Q: The target is acetone carboxylase from Actinomycetes.

Target sequence: MSEDAGPAGDDAVICSAKGCRAPATVVLVWNNPKVHTPDREKTWTACEAHREQLAHHLAIRSFLRRVEPVSPLR

Starting minibinder: QSKYEKLQELFEKLLNASDSEFRYYIEQLKRQFKNVLKELEGEDANDFAFLIYIFDMQSGKSRAKVYDYVQDLFDFMDKKGLKAKLLRQ

The predicted pose of the binder on its target:
Amino acid sequence: MSEDAGPAGDDAVICSAKGCRAPATVVLVWNNPKVHTPDREKTWTACEAHREQLAHHLAIRSFLRRVEPVSPLR
Amino acid sequence: QSKYEKLQELFEKLLNASDSEFRYYIEQLKRQFKNVLKELEGEDANDFAFLIYIFDMQSGKSRAKVYDYVQDLFDFMDKKGLKAKLLRQ
């Protein structure tokens, strides 16, 4: 049967929004200080349609650290 | 069985769930975390609600991501002393 994706892998970077399967174009790097140590960095990935919504959720809580493009080679 | 023990049981079941059972235990965990949310107020309620939102948003992703976000919910409860409170119920 179809293989569900395991951890987000090298071959496909899919938008983190619920139910979205679009390719992501950016990575949202974030940390929730209520549960994470300052060294911990978590990531969401976002397509162009969802990047502002997902970033907003993190930014209004001051969890968002930076937004980076999904890296190509190297 | 206390609310905390029920949550622990559901997480263990999720970890051991077949693919056909996985969504069932995710939905049970969401329901029970929402029950805990009802006992919180103010900033704690807002913070916990967002952790539930993330768990729900990520529930269709890899098992590793799902487990990580469930663990964040448990870590929040432990940091806020909810473990002891919920075990007494």

A: All structures and binding effects here are computational predictions, not measurements.

Q: In the binder, Phe50 rests on target His57, Arg61 and Phe63, and Met57 on target Ala17, Lys18, Trp44 and Leu54. Gln58 hydrogen-bonds to the target's Ser16 backbone, and Asp68 forms salt bridges with target Arg40 and Lys42. Is F50N/M57H/Q58H/D68E likely to strengthen binding?

A: No, it is predicted to weaken it greatly. Asn50 keeps only target Arg61, binder His57 only target Lys18, and Glu68 only target Lys42, although His58 adds target Trp44. Lost hydrophobic packing probably contributes.

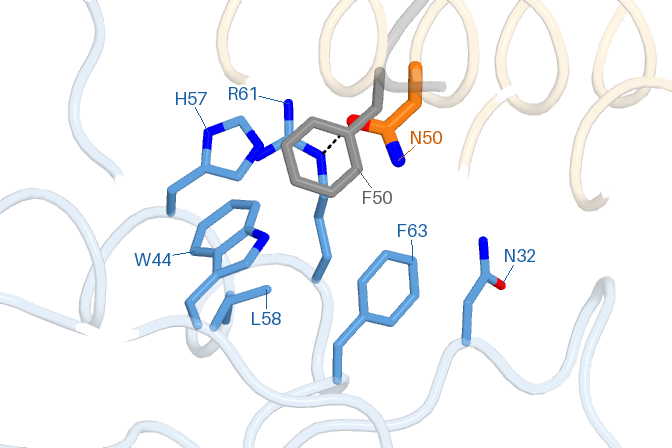
F50N, with the old side chain gray, the new one orange, and target residues including His57, Arg61 and Phe63 blue. Only one of the repeated predictions is pictured each time, with dashes for its possible hydrogen bonds; only those that persist from model to model count as bonds in the text.

Q: Binder Tyr53 hydrogen-bonds to target His57, Ile54 lies against target Trp30 and Trp44, and Lys65 bonds to the target's Thr43 backbone. How does Y53F/I54N/K65E stack up against the baseline?

A: Behind it in predicted binding. Phe53 touches target Trp44 and His57, while Glu65 has no stable partner. Asn54 still meets both tryptophans and hydrogen-bonds to Trp44, but an amide may suit that aromatic surface less than isoleucine does.

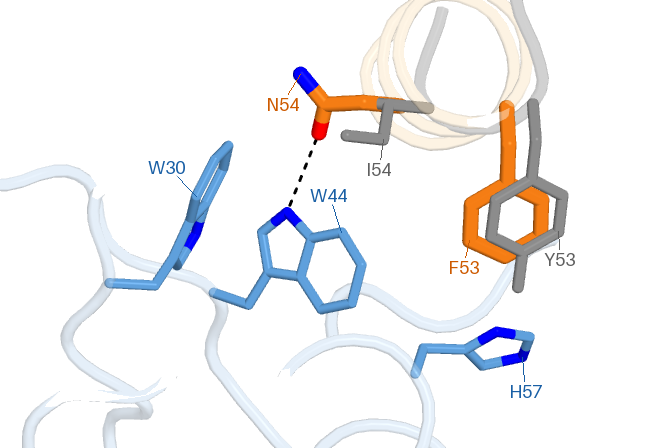
I54N and Y53F beside target Trp30, Trp44 and His57.

Q: Binder Lys30 sits near the like-charged target Lys18, Glu43 pairs with target Lys34, Tyr53 meets target His57, and Ala64 has no lasting contact. Rank K30V/E43R/Y53V/A64R against the baseline: which binds more strongly?

A: The baseline, by a wide predicted margin. The candidate cannot be placed reliably, so its contacts are unknown. Reversing the charge facing target Lys34 and removing an aromatic ring could both hurt.

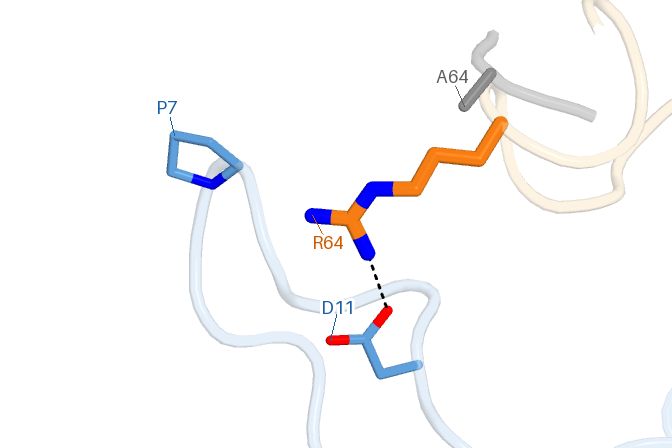
A64R with target Pro7 and Asp11.

Q: Binder Leu51 grazes target Asn32 and Val35, Ile54 covers the target tryptophans, Lys61 holds target Cys15 and Ser16, and Ser62 has no regular partner. True or false: L51T/I54V/K61W/S62L would favor binding.

A: False; modelled binding is far poorer, and no dependable complex emerges. Tryptophan may fit badly where lysine donates a hydrogen bond to the target backbone, and smaller residues at 51 and 54 may loosen the packing.

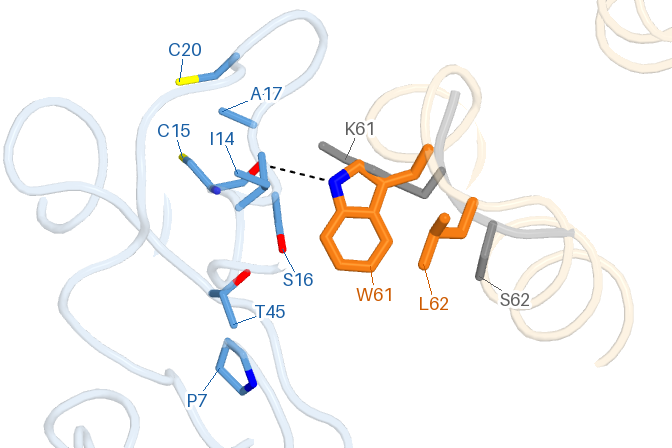
K61W and S62L with target Cys15, Ser16, Ala17 and Cys20.

Q: Binder Asp47 pairs with target Lys34 and Asp68 with target Arg40 and Lys42, while Met57 lies against target Lys18, Trp44 and their neighbors. Is binding enhanced by D47Q/M57R/D68L?

A: No, it is predicted to be sharply diminished, with no trustworthy arrangement. Removing two acids and adding arginine plausibly works against this positively charged surface.

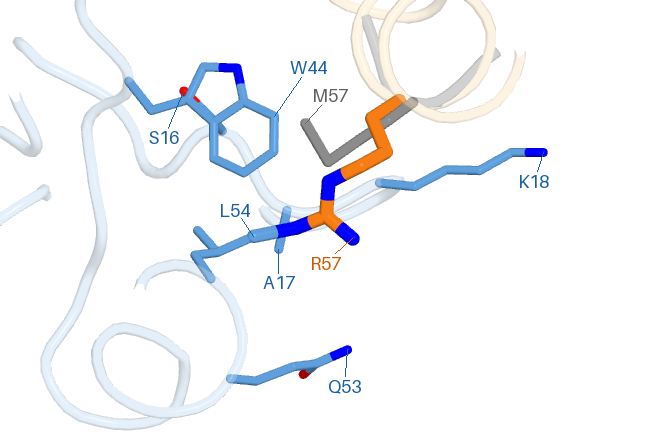
M57R with target Ala17, Lys18, Trp44 and Leu54.

Q: Binder Lys3 and Asn46 make no persistent contact, and Tyr53 both touches and hydrogen-bonds to target His57. Is K3L/N46S/Y53F likely to strengthen binding?

A: Yes, the prediction improves, and this becomes the baseline. Phe53 still leans on target His57, so the hydroxyl seems dispensable. Leu3 and Ser46 do not engage the target, and the contacts leave the gain unexplained.

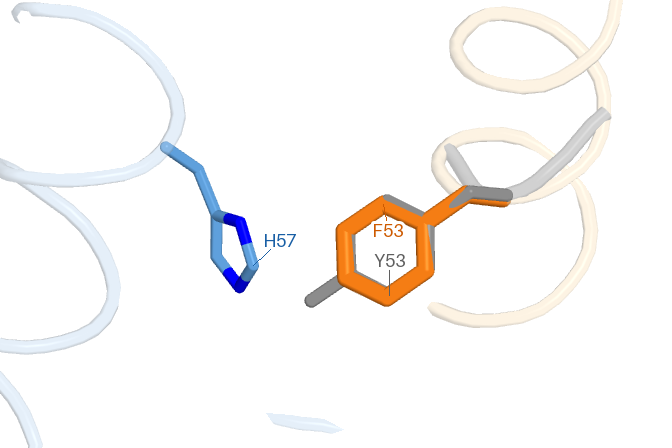
Y53F beside target His57.

Q: Binder Glu43 pairs with target Lys34, Gln58 bonds to target Ser16, Asp68 bridges target Arg40 and Lys42, and Phe76 covers target Val35. How does E43R/Q58V/D68N/F76T compare with the new baseline?

A: Far behind it, as computed, and its placement is uncertain. Losing negative charge opposite basic target residues is a likely cause, though hydrogen bonding and packing may suffer too.

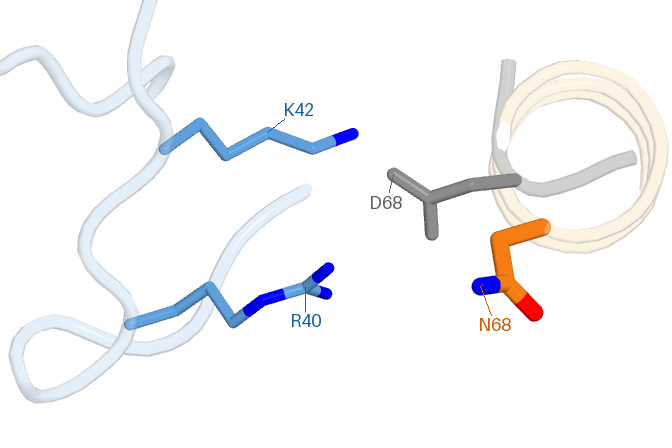
D68N, overlaid on the earlier design's pose, with target Arg40 and Lys42.

Q: Binder Asp56 pairs with target Lys18, Gln58 bonds to target Ser16, Ser62 now bonds to target Asp11, and Lys79 skims target Lys34 to His36. Which binds more strongly, D56E/Q58H/S62D/K79Y or the baseline?

A: The baseline is expected to be much stronger. Glu56 loses the salt bridge, His58 trades its hydrogen bond for contact with target Trp44, Asp62 lets go of target Asp11, and Tyr79 only brushes target Lys34. Together, these polar losses may explain the drop.

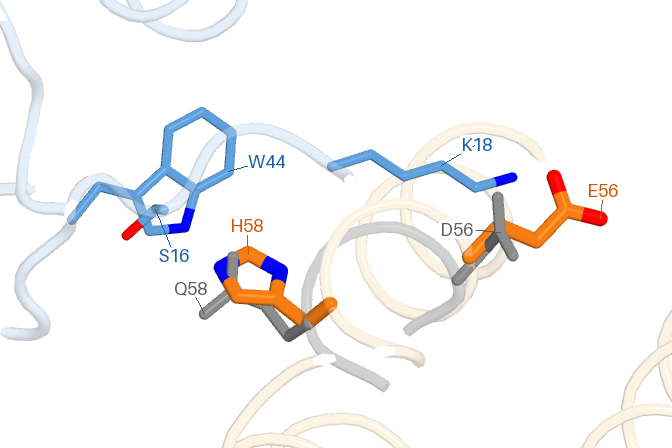
Q58H and D56E with target Ser16, Lys18 and Trp44.

Q: Binder Lys61 contacts target Asp11, Cys15 and Ser16, Asp72 bonds to target His36 and pairs with target Lys42, and Phe76 covers target Val35. True or false: K61R/D72S/F76V would favor binding.

A: False; predicted binding falls steeply, without a credible docking. Serine cannot form the salt bridge and valine offers less packing surface, which may unseat the binder's fourth helix.

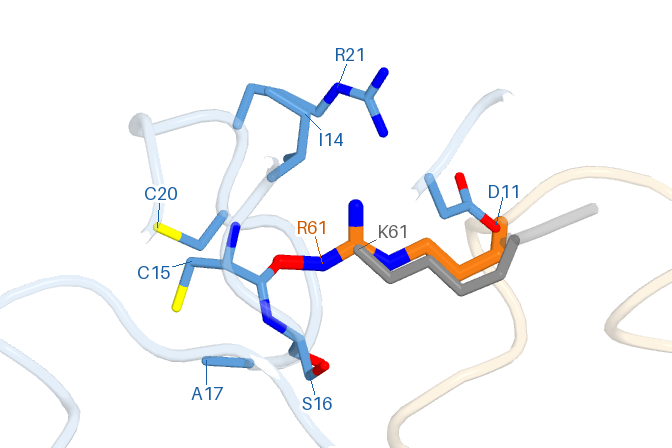
K61R with target Asp11, Cys15, Ser16 and Cys20.

Q: Binder Glu43 pairs with target Lys34, Phe50 rests on target His57, Arg61 and Phe63, Leu51 touches target Val35, and Lys79 skims that same loop. Does E43Q/F50K/L51H/K79R enhance binding?

A: No, computed binding is greatly diminished, and the geometry is unresolved. One suspect is Lys50, which replaces an aromatic ring with a positive charge near target Arg61.

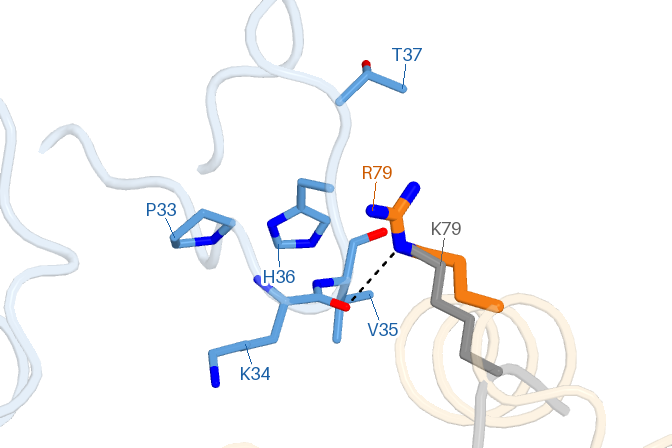
K79R with target Lys34, Val35 and His36.

Q: Binder Gln8 has no stable contact, Phe53 leans on target His57, Gln58 bonds to target Ser16, and Lys65 reaches target Asp11 and Thr43. Is Q8E/F53Q/Q58H/K65E likely to strengthen binding?

A: No, it is predicted to weaken it severely. There is no reliable complex to inspect, but losing the ring at 53 and the glutamine at 58 could undermine the binder's third helix at the interface.

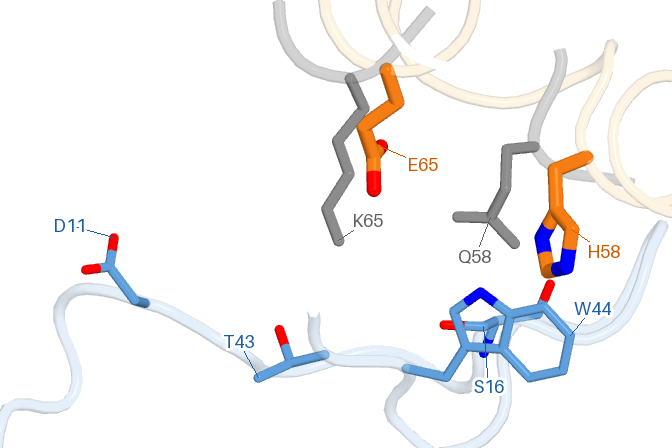
Q58H and K65E with target Asp11, Ser16, Thr43 and Trp44.

Q: Binder Lys65 reaches target Asp11 and Thr43, Tyr69 lies on target Trp30 and Lys42 and bonds to target Trp44, and Gln71 is unengaged. How does K65E/Y69D/Q71R stack up?

A: Roughly level in the predictions, so the baseline stays. Glu65 just grazes target Thr43, and Arg71 remains unengaged. Asp69 forms a salt bridge with target Lys42, which may offset the lost contacts.

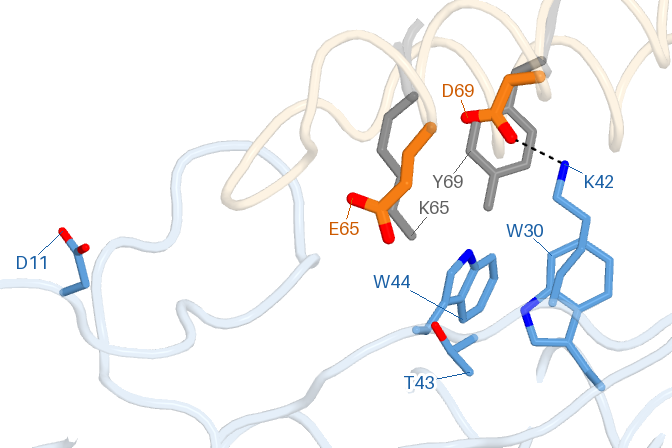
Y69D and K65E with target Trp30, Lys42, Thr43 and Trp44.

Q: Binder Phe50 rests on target His57, Arg61 and Phe63, Lys61 bonds to the target's Cys15 backbone, and Lys79 skims the target's Val35 loop. Which ranks higher, F50W/K61I/K79L or the baseline?

A: The baseline, with far stronger modelled binding. Trp50 exchanges target His57 for Trp30 and Leu58, Ile61 and Leu79 make only glancing contact, and binder Met57 loses much of its packing. Isoleucine cannot supply lysine's hydrogen bond, and the larger ring may displace the helix.

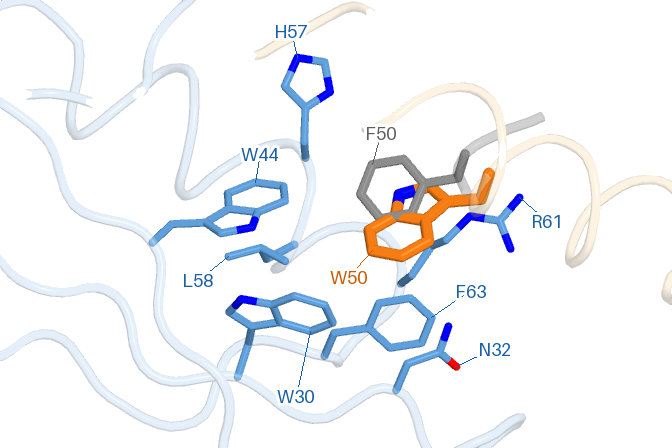
F50W with target Trp30, His57, Leu58, Arg61 and Phe63.

Q: Binder Glu43 pairs with target Lys34, Asp75 has no steady partner, and Phe76 covers target Val35. True or false: E43M/D75E/F76Y would favor binding.

A: False; predicted binding is about the same, and the baseline stands. Met43 gives up the salt bridge, Glu75 touches target Val35, and Tyr76 covers target Lys34 and Val35. Either that bridge matters little or the added packing compensates.

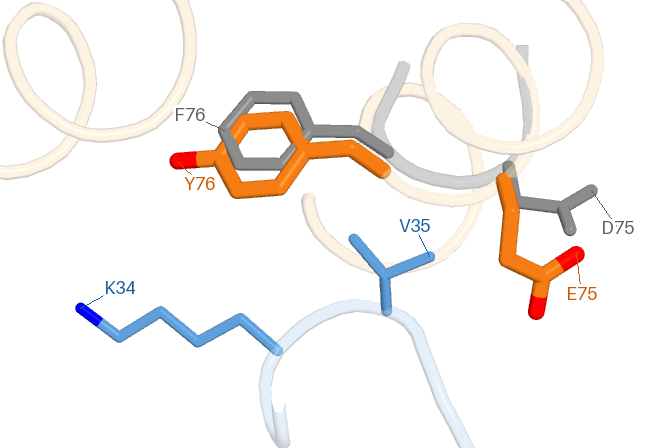
F76Y and D75E beside target Lys34 and Val35.

Q: Binder Asp56 pairs with target Lys18, Asp72 holds target His36 and Lys42, and Phe76 covers target Val35. Is binding enhanced by D56Q/D72T/F76R?

A: No, it is expected to be much diminished. The binder shifts, Gln56 scarcely reaches target Lys18, and Thr72 and Arg76 find no lasting partners. Losing salt bridges along with an aromatic contact probably drives the move.

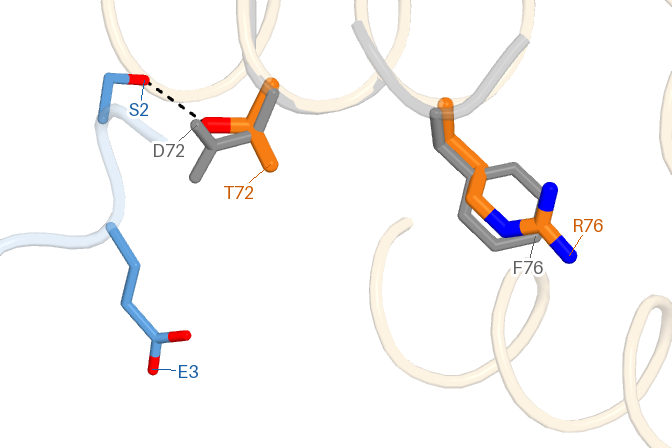
D72T and F76R, with the old binder overlaid on the new pose, and target Ser2 and Glu3.

Q: Binder Asp47 pairs with target Lys34, Phe50 rests on the target's Phe63 patch, Lys65 reaches target Asp11 and Thr43, and Phe76 covers target Val35. Is D47Y/F50R/K65R/F76H likely to strengthen binding?

A: No, the prediction is far weaker and yields no convincing placement. Arginine at 50 may repel target Arg61, and losing an acid and both phenylalanines could add to the cost.

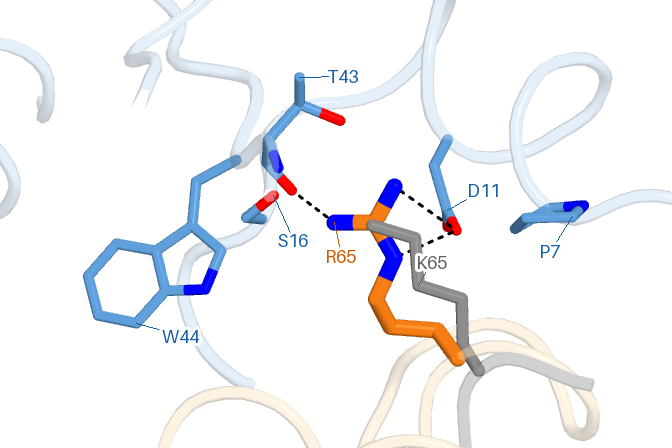
K65R with target Asp11, Ser16, Thr43 and Trp44.

Q: Binder Gln8 and Ile26 lack stable target contacts, Tyr69 meets target Trp30, Lys42 and Trp44, and Lys79 skims target Lys34 to His36. How does Q8E/I26A/Y69D/K79R stack up?

A: Ahead in predicted binding, so it becomes the baseline. Asp69 pairs with target Lys42, while Arg79 bonds to the target's Lys34 backbone and rests on its Val35. Binder Lys61 gains bonds to the target backbone, and Glu8 and Ala26 remain unengaged. Y69D and K79R each appear in candidates that bring no gain, so the benefit may depend on the combination.

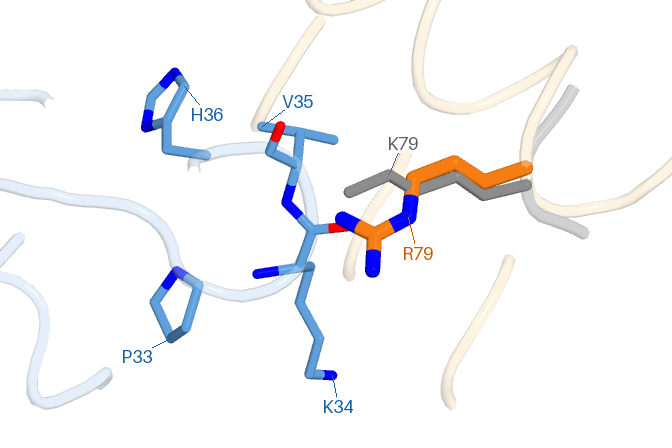
K79R beside target Pro33, Lys34, Val35 and His36.

Q: Which design comes out best overall?

A: The one carrying K3L/N46S/Y53F and Q8E/I26A/Y69D/K79R. It is predicted to bind better than the start, with a confidently modelled interface.

Its sequence: QSLYEKLEELFEKLLNASDSEFRYYAEQLKRQFKNVLKELEGEDASDFAFLIFIFDMQSGKSRAKVYDDVQDLFDFMDRKGLKAKLLRQ

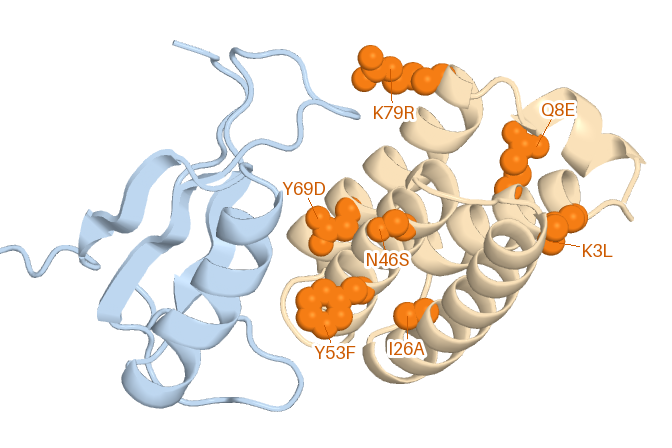
The whole final complex, with the target pale blue, the binder pale orange, and side chains that differ from the start as orange spheres.

Q: What does this target want from a binder?

A: The predictions favor a hydrophobic center bordered by acids, though grouped replacements leave each position's share uncertain. The center uses binder Phe50 and Phe53 around target His57, with binder Ile54 and Met57 on target Trp44. Binder aspartates face target Lys34 from position 47, target Lys18 from 56, and target Lys42 from 68, 69 and 72.

At the edges, they favor binder Gln58 and Lys61 for hydrogen bonds to the target's Ser16 loop, and Leu51, an aromatic ring at 76 and Arg79 against target Val35. Binder positions 43 and 65 seem more forgiving in some combinations. The predictions argue against putting polar or charged residues in the center, replacing Gln58 or Lys61, or removing the aspartates that face the target's positive charges.